# Nanobody designs against an avidin family protein

The target is an avidin family protein from Alphaproteobacteria.

Target sequence: MILKRFACSLSLLALPFGAGAQSLAPQTTWVNDHAKLVIQSVDGGGQLAGTYTNYDAGFGCAGRPFPVTGWIDGDLISFTVHRTDPANCTIIQAWTGFVRDGQLLVEYLAAATEGGRSGPIKGTDRYRQQ

Starting nanobody, numbered sequentially along the chain: QVQLVESGGGLVQAGGSLRLSCAASGFSISSYNGHWYRQAPGKEREWVAAIKDDGSSTHYADSVKGRFTISRDNAKNTVYLQMNSLKPEDTAVYYCNVRPSMWDSYGDSYWGQGTQVTVSS

A model of the two together, with the target as the first chain:
């Protein structure tokens, strides 16, 4: 019969602070030595709004925040960023990953044009909550 | 032995200038992008400036734009930070960082040990 209605939002309201270190909650910031992801909001369907900044000179538009498009579901995340300034950078990059042991672990693919070279770039990245 | 060594820090009055150097040994920086970061007491490390491996572009945090200039001399295996119009808020340990070109995405990055900059009012 009835699941006692435990699904009825109680867990979302009761998240104690501290557990948020392992969750991709609104108004959190995730950083490493070269990049920053800011999660500003997560809507009821899991769509996130936020910004991504890369400080590596080689990835173009260093230090500029760009809006992200993507989804969060619990500890899972996927997002895409279009970093573009016609004079300085043309990169579309997508990440997918998850939080484990307080760290955001992602793999990424990017399509970039730089210095007359176009091609895919792939890698991995790790963030800690700031 | 691979290392980066920052130099040129010190005590300076507000409005003054300092030039930081980051000398690499044991590898060539010519295929590495250069970066300066700083960390003030009790704060997270923050990005300051970046320069592409060939020097073709430079980038700055808004807080230093117009006052600081990053440059490099690949023949001397060195990255520089010219800091003008210094403010007390610029007081920090300054770190040099180099990262491989994005086309060589599995190369190692390197960090220096830092040089102290103190700006007195």
């Amino acid at each position: 019969m009835i699941l006692k209605r435990f699904a009825c939002s109680l867990s979302l309201l009761a998240l104690p602070f501290g557990a948020g270190a392992q969750s991709l909650a609104p108004q959190t910031t995730w950083v490493n030595d070269h990049a920053k992801l800011v999660i500003q909001s997560v809507d009821g369907g899991g769509q996130l709004a936020g910004t991504y900044t890369n400080y590596d000179a080689g990835f173009g538009c260093a230090g500029r925040p760009f809006p992200v498009t993507g989804w969060i579901d619990g500890d899972l995340i996927s997002f895409t960023v279009h970093r573009t300034d016609p004079a300085n950078c043309t990169i579309i990059q997508a990440w997918t990953g998850f939080v484990r042991d307080g760290q955001l672990l992602v793999e990424y693919l990017a399509a970039a044009t730089e210095g007359g070279r176009s091609g895919p770039i792939k890698g991995t990245d790790r963030y800690r909550q700031q | 032995q691979v290392q980066l060594v920052e130099s040129g820090g010190g005590l300076v009055q507000a409005g003054g200038s300092l030039r930081l150097s980051c000398a690499a040994s044991g590898f060539s920086i010519s295929s590495y992008n250069g970066h300066w970061y700083r960390q003030a007491p009790g704060k997270e490390r923050e990005w300051v400036a970046a320069i592409k491996d060939d020097g073709s572009s430079t980038h700055y945090a808004d807080s230093v734009k117009g006052r600081f200039t990053i440059s490099r001399d690949n023949a001397k295996n060195t990255v520089y930070l010219q800091m003008n119009s210094l403010k007390p808020e610029d007081t920090a340990v300054y770190y040099c960082n180099v990262r491989p070109s994005m086309w060589d995405s599995y190369g190692d990055s390197y960090w220096g040990q830092g040089t102290q900059v103190t700006v007195s009012s």

All structures and binding effects here are computational predictions, not experimental measurements.

## Design 1

The binder's Asn33 goes to Lys, Arg99 to Tyr and Trp103 to Asp. Asn33 (CDR1) hydrogen-bonds to target Asp56. In CDR3, Arg99 engages target His34 and Asp56, while Trp103 hydrogen-bonds to target Glu114 and lies against Arg117, Gly119 and Ile121.

These replacements greatly weaken predicted binding, so the starting nanobody remains the template. The variant cannot be placed reliably on the target. Losing the Arg99 salt bridge and the broad indole ring probably both hurt, though their effects are not separated.

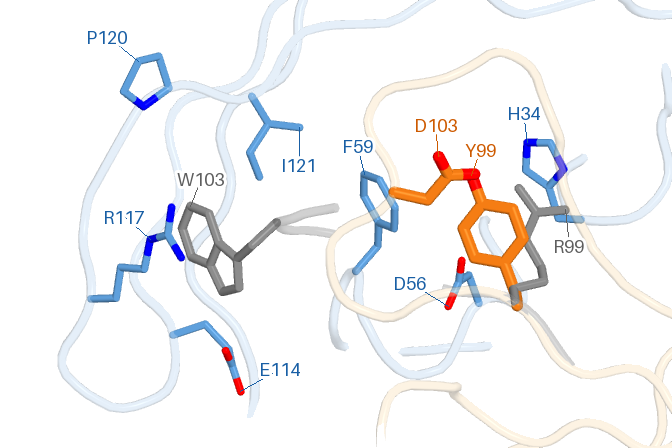
Trp103 to Asp and Arg99 to Tyr, overlaid on the earlier pose near target His34, Asp56, Glu114 and Ile121, with old side chains gray, new ones orange and target residues blue. The close-ups each come from a single predicted structure, whose polar contacts are dashed; the text follows the consensus of the predictions, so the two can differ.

## Design 2

Ile51 goes to Phe in CDR2 and Gly107 to Lys in CDR3. Ile51 only grazes target Ala57, and Gly107 has no lasting contact.

With these in place, predicted binding rises, and both enter the template. Neither gains a contact. However, binder Asn33 trades its hydrogen bond to target Asp56 for one to the Gly58 backbone, and binder His35 adds one to the target's Tyr55 backbone. The benefit may be an indirect adjustment of CDR1.

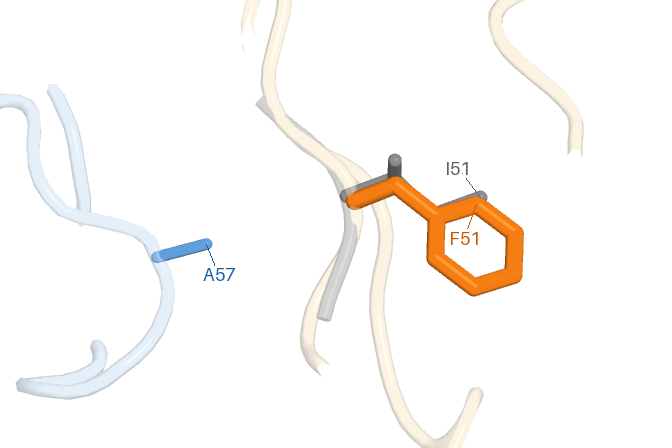
Ile51 to Phe beside target Ala57.

## Design 3

Asn33 goes to Thr, Arg99 to Val and Ser105 (CDR3) to Asp. Asn33 meets target Ala57 and Gly58, Arg99 now forms salt bridges with target Asp33 and Asp56, and Ser105 brushes target Tyr108, Ile121 and Lys122.

For this combination, predicted binding is far lower, and it is dropped. No dependable binding mode emerges. Valine cannot pair with the target's aspartates, a plausible cause, although the other replacements may contribute.

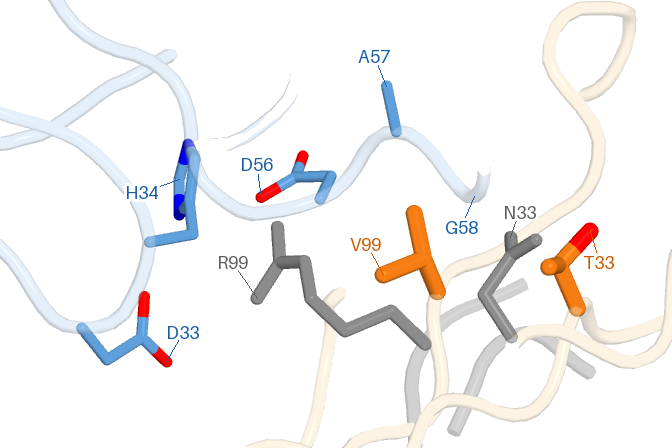
Arg99 to Val and Asn33 to Thr near target Asp33, His34, Asp56, Ala57 and Gly58.

## Design 4

Ala50 and Lys52, both in CDR2, each go to Leu, and Ser105 goes to Tyr. Ala50 and Lys52 rest against target Ala57, and Lys52 pairs with target Glu114. Ser105 lies at the edge of the interface.

If these replacements are made, the binder is expected to bind much worse, so the template stands. The modelled placement is uncertain. Leu50 may crowd target Ala57, and Leu52 gives up a salt bridge, but neither is tested alone.

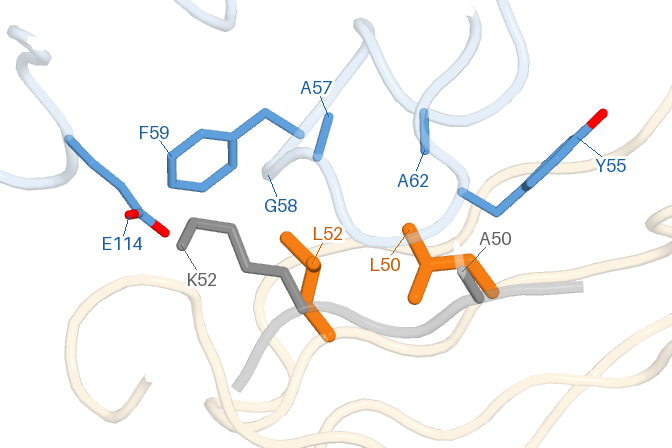
Lys52 to Leu and Ala50 to Leu near target Ala57, Gly58 and Glu114.

## Design 5

His35 in CDR1 goes to Arg. The histidine hydrogen-bonds to the backbone of target Tyr55 and Ala57 and sits against Asp56.

This replacement sharply weakens predicted binding and is not kept. Arg35 reaches instead to target His34 and the Asp33 backbone, while binder Asn33 loses contact with target Ala57. The site seems to suit a compact ring that can donate and accept hydrogen bonds, which the long guanidinium side chain cannot mimic.

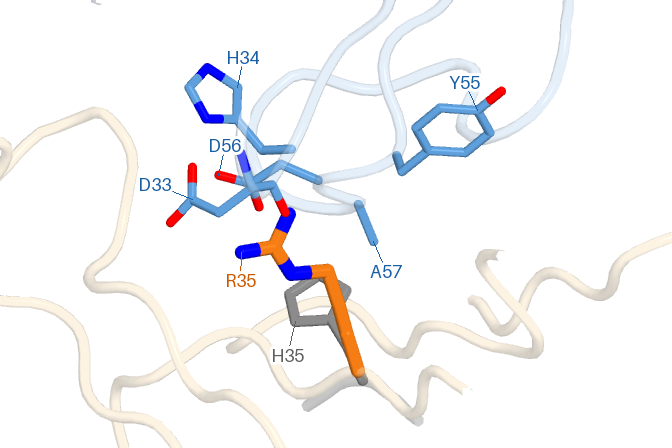
His35 to Arg among target Asp33, His34, Tyr55, Asp56 and Ala57.

## Design 6

Ser28 (CDR1) goes to Thr, Ser105 to Thr and Asp108 (CDR3) to Pro. Only Ser105 reaches the target, lightly touching Tyr108, Ile121 and Lys122.

With these in place, computed binding rises, and all three join the template. Thr105 hydrogen-bonds to the backbone of target Lys122, while Thr28 and Pro108 stay off the target. Threonine's branching may steady its hydroxyl, and proline may stiffen CDR3, but the credit cannot be divided.

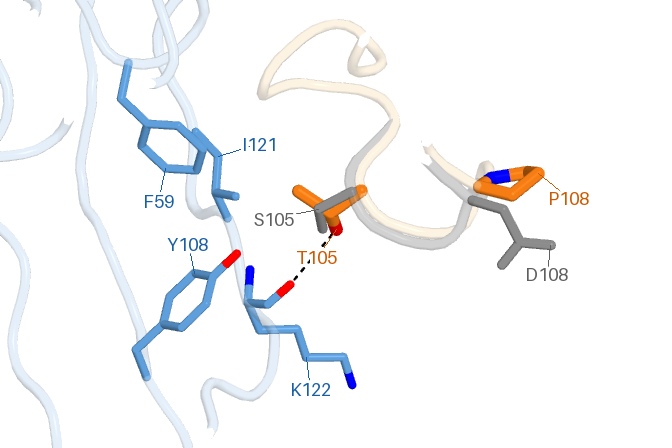
Ser105 to Thr and Asp108 to Pro, with target Phe59, Tyr108, Ile121 and Lys122.

## Design 7

His35 goes to Arg and Tyr106 (CDR3) to Phe. His35 holds the backbone of target Tyr55 and Ala57, whereas Tyr106 has no persistent contact.

For this pair, predicted binding is much lower, and the template is unchanged. Arg35 forms a salt bridge with target Asp56, but the backbone bonds disappear and binder Met102 leaves target Gly58 and Ala112. Phe106 gains nothing. Charge pairing apparently cannot make up for histidine's fit.

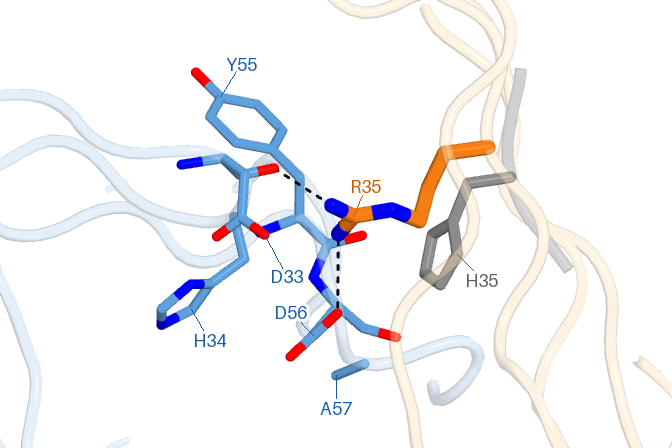
His35 to Arg near target Tyr55, Asp56 and Ala57.

## Design 8

His35 goes to Arg and Phe51 reverts to Ile. His35 bonds to the target backbone on either side of Asp56, and Phe51 skims target Ala57.

If both are made, the binder is predicted to bind far worse, and neither is retained. Arg35 contacts target Asp33, His34 and Tyr55, Ile51 still skims Ala57, and binder Asn33 and Met102 let go of target Gly58. Arg35 alone was very damaging in design 5, making it the likelier cause.

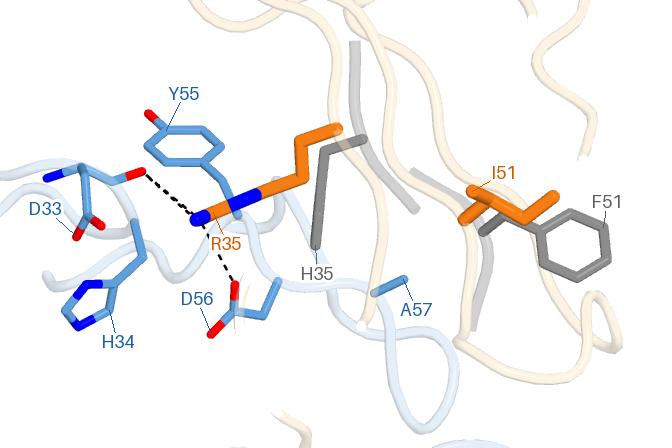
His35 to Arg and Phe51 to Ile, with target Asp33, His34, Tyr55 and Ala57.

## Design 9

In CDR2, Phe51 goes to Lys and Ser57 to Thr. They make only glancing contact, with target Ala57 and Asn88 respectively.

These replacements leave predicted binding about unchanged, and the template stays. Both new side chains remain marginal. Binder Trp103 gains contact with target Glu114, while binder Asn33 and Met102 lose target Gly58. These peripheral positions seem tolerant, although opposing effects could cancel.

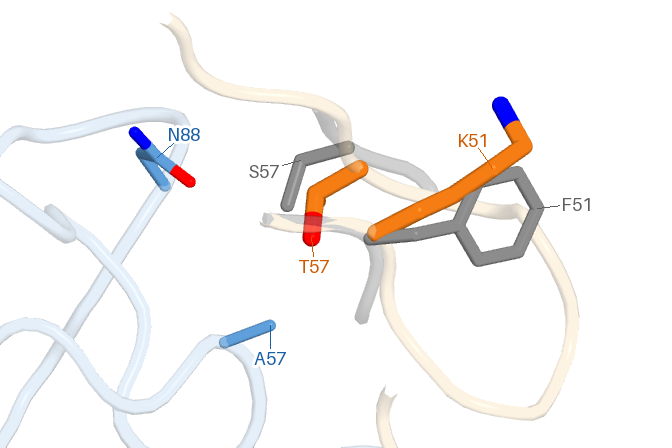
Ser57 to Thr and Phe51 to Lys beside target Ala57 and Asn88.

## Design 10

Ala50 goes to Glu. Its methyl group sits against target Ala57.

With Glu50 in place, predicted binding falls steeply, so alanine stays. The variant has no trustworthy modelled position on the target. Together with Leu50 in design 4, this suggests too little room for a larger side chain. Burying a carboxylate would add to the cost.

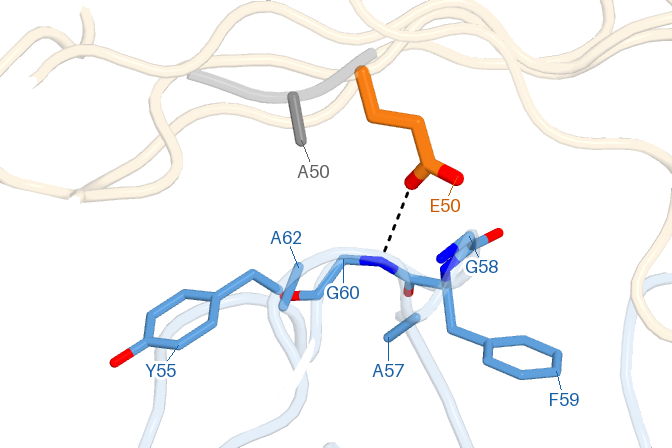
Ala50 to Glu near target Tyr55, Ala57 and Ala62.

## Design 11

Ser31 (CDR1) goes to Gly and His35 to Arg. Ser31 has no regular target partner, while His35 bonds to the backbone of target Tyr55 and Ala57.

For these replacements, computed binding is far lower, and both are discarded. Gly31 stays clear of the target. Arg35 engages target Asp33, His34 and Asp56, but histidine's backbone bonds are gone, as is the salt bridge from binder Glu44 to target Arg128. Arginine probably disturbs how the binder seats.

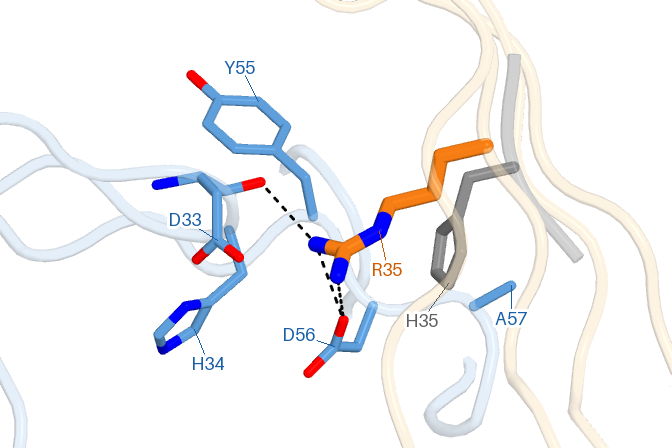
His35 to Arg with target Asp33, His34, Tyr55, Asp56 and Ala57.

## Design 12

His35 goes to Arg and Thr105 to Leu. Both original residues hydrogen-bond to target backbone, His35 at Tyr55 and Ala57, and Thr105 at Lys122.

If this pair is introduced, the binder is expected to bind much worse, so it is set aside. Arg35 turns toward target Asp33 and His34, and binder Arg99 loses its salt bridge to that aspartate, perhaps through competition. Leu105, lacking a hydroxyl, merely brushes target Phe59, Tyr108 and Ile121.

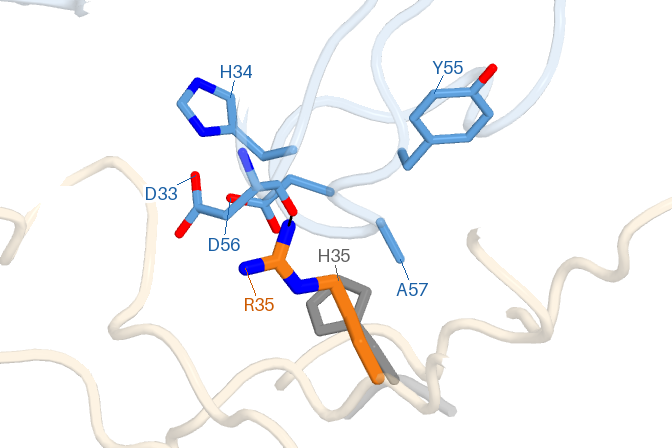
His35 to Arg beside target Asp33, His34 and Asp56.

## Design 13

His35 goes to Leu, Phe51 to Trp and Arg99 to His. His35 bonds to the target backbone, Phe51 grazes target Ala57, and Arg99 pairs with target Asp33 and Asp56.

These replacements greatly weaken predicted binding and are not carried forward. Leu35 only leans on target Tyr55, His99 only on target His34, and Trp51 remains marginal. Leucine's side chain cannot hydrogen-bond, and histidine is short and mostly neutral, so lost polar contacts are the likely explanation.

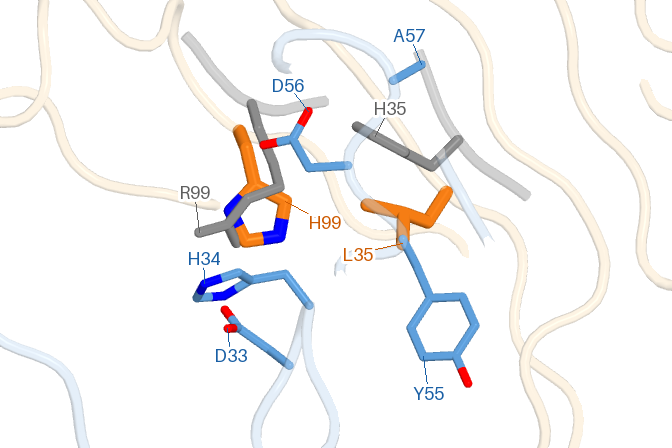
Arg99 to His and His35 to Leu among target Asp33, His34, Tyr55 and Asp56.

## Design 14

His35 goes to Arg and Asp53 (CDR2) to Asn. His35 contacts target Tyr55, Asp56 and Ala57, while Asp53 has no stable contact.

With these in place, predicted binding falls sharply, and the template holds. Arg35 touches only target His34, Asn53 gains no partner, and binder Asn33 loses target Ala57 and Gly58. As in every Arg35 variant, histidine's backbone bonds vanish, which probably drives the decline.

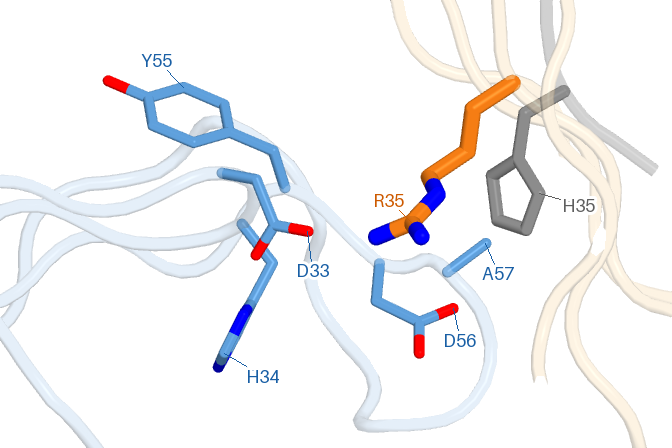
His35 to Arg near target His34, Tyr55 and Ala57.

## Design 15

His59 in CDR2 goes to Tyr. The histidine rests against target Ala62.

For this replacement, predicted binding is higher, and Tyr59 enters the template. It spreads across target Ala57, Gly60, Cys61, Ala62 and Asn88, and hydrogen-bonds to Asn88. Binder Asn33 also settles against target Gly58. The larger ring probably suits this surface of small residues, with a hydroxyl that reaches a polar partner.

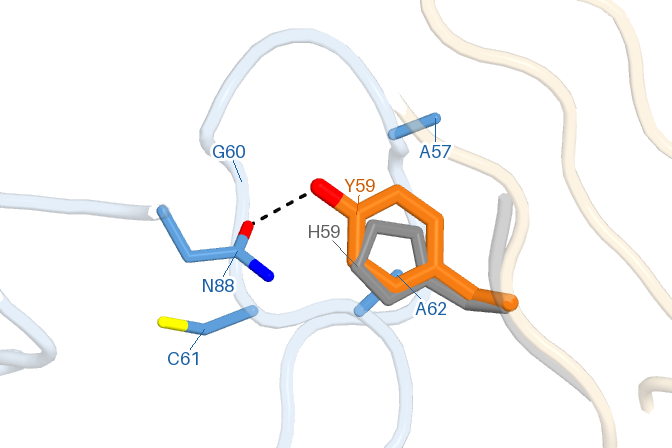
His59 to Tyr with target Ala57, Gly60, Cys61, Ala62 and Asn88.

## Design 16

Trp103 goes to Ala and Thr105 to Arg. Trp103 covers target Ala112, Arg117, Gly119 and Ile121 and hydrogen-bonds to Glu114. Thr105 bonds to the backbone of target Lys122.

If both are made, the binder is predicted to bind worse, so neither is kept. Ala103 no longer holds the target, and Arg105 lies against target Ile121 without the backbone bond. Binder Tyr59 also loses its bond to target Asn88. Removing the indole probably costs most, though it is not isolated.

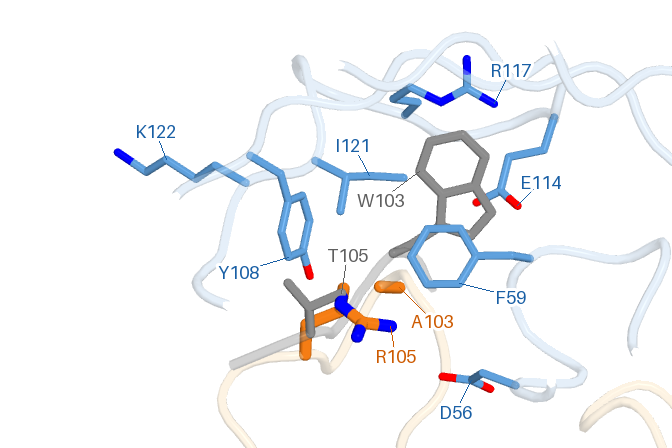
Thr105 to Arg and Trp103 to Ala near target Glu114, Arg117, Ile121 and Lys122.

## What the target wants from a binder

Design 15 is the best overall, with a confidently modelled interface and predicted binding far above the starting nanobody's. It carries Ser28 to Thr, Ile51 to Phe, His59 to Tyr, Ser105 to Thr, Gly107 to Lys and Asp108 to Pro.

Final sequence: QVQLVESGGGLVQAGGSLRLSCAASGFTISSYNGHWYRQAPGKEREWVAAFKDDGSSTYYADSVKGRFTISRDNAKNTVYLQMNSLKPEDTAVYYCNVRPSMWDTYKPSYWGQGTQVTVSS

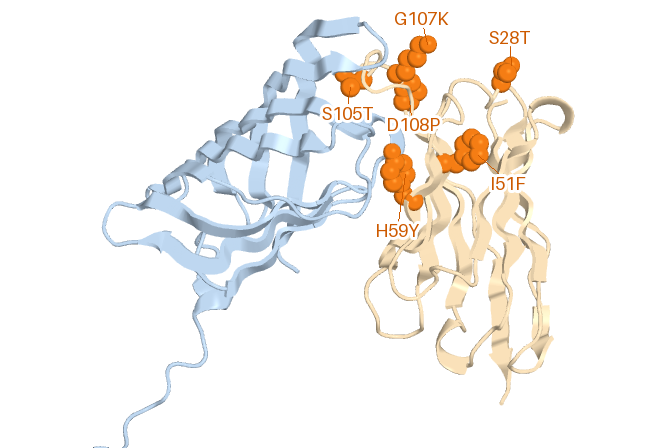
The final complex, with the target pale blue, the binder pale orange and side chains that differ from the start as orange spheres.

The predictions favor a close fit around target Tyr55 to Ala62. Single replacements support the binder's His35 for backbone hydrogen bonds, a small residue at 50, and Tyr59 for its ring and hydroxyl.

Combined replacements suggest keeping Asn33 against target Gly58, Arg99 for target Asp33 and Asp56, and Lys52 for target Glu114. They also favor the large aromatic Trp103 near target Ile121 and a small hydroxyl side chain, Thr105, at the target's Lys122 backbone. Binder Tyr37, Glu44, Trp47, Met102 and Trp111 make contacts too, but are untested.

The predictions argue against arginine at 35 even when it finds a salt bridge, bulk or negative charge at 50, losing the positive charge at 99, and shrinking Trp103.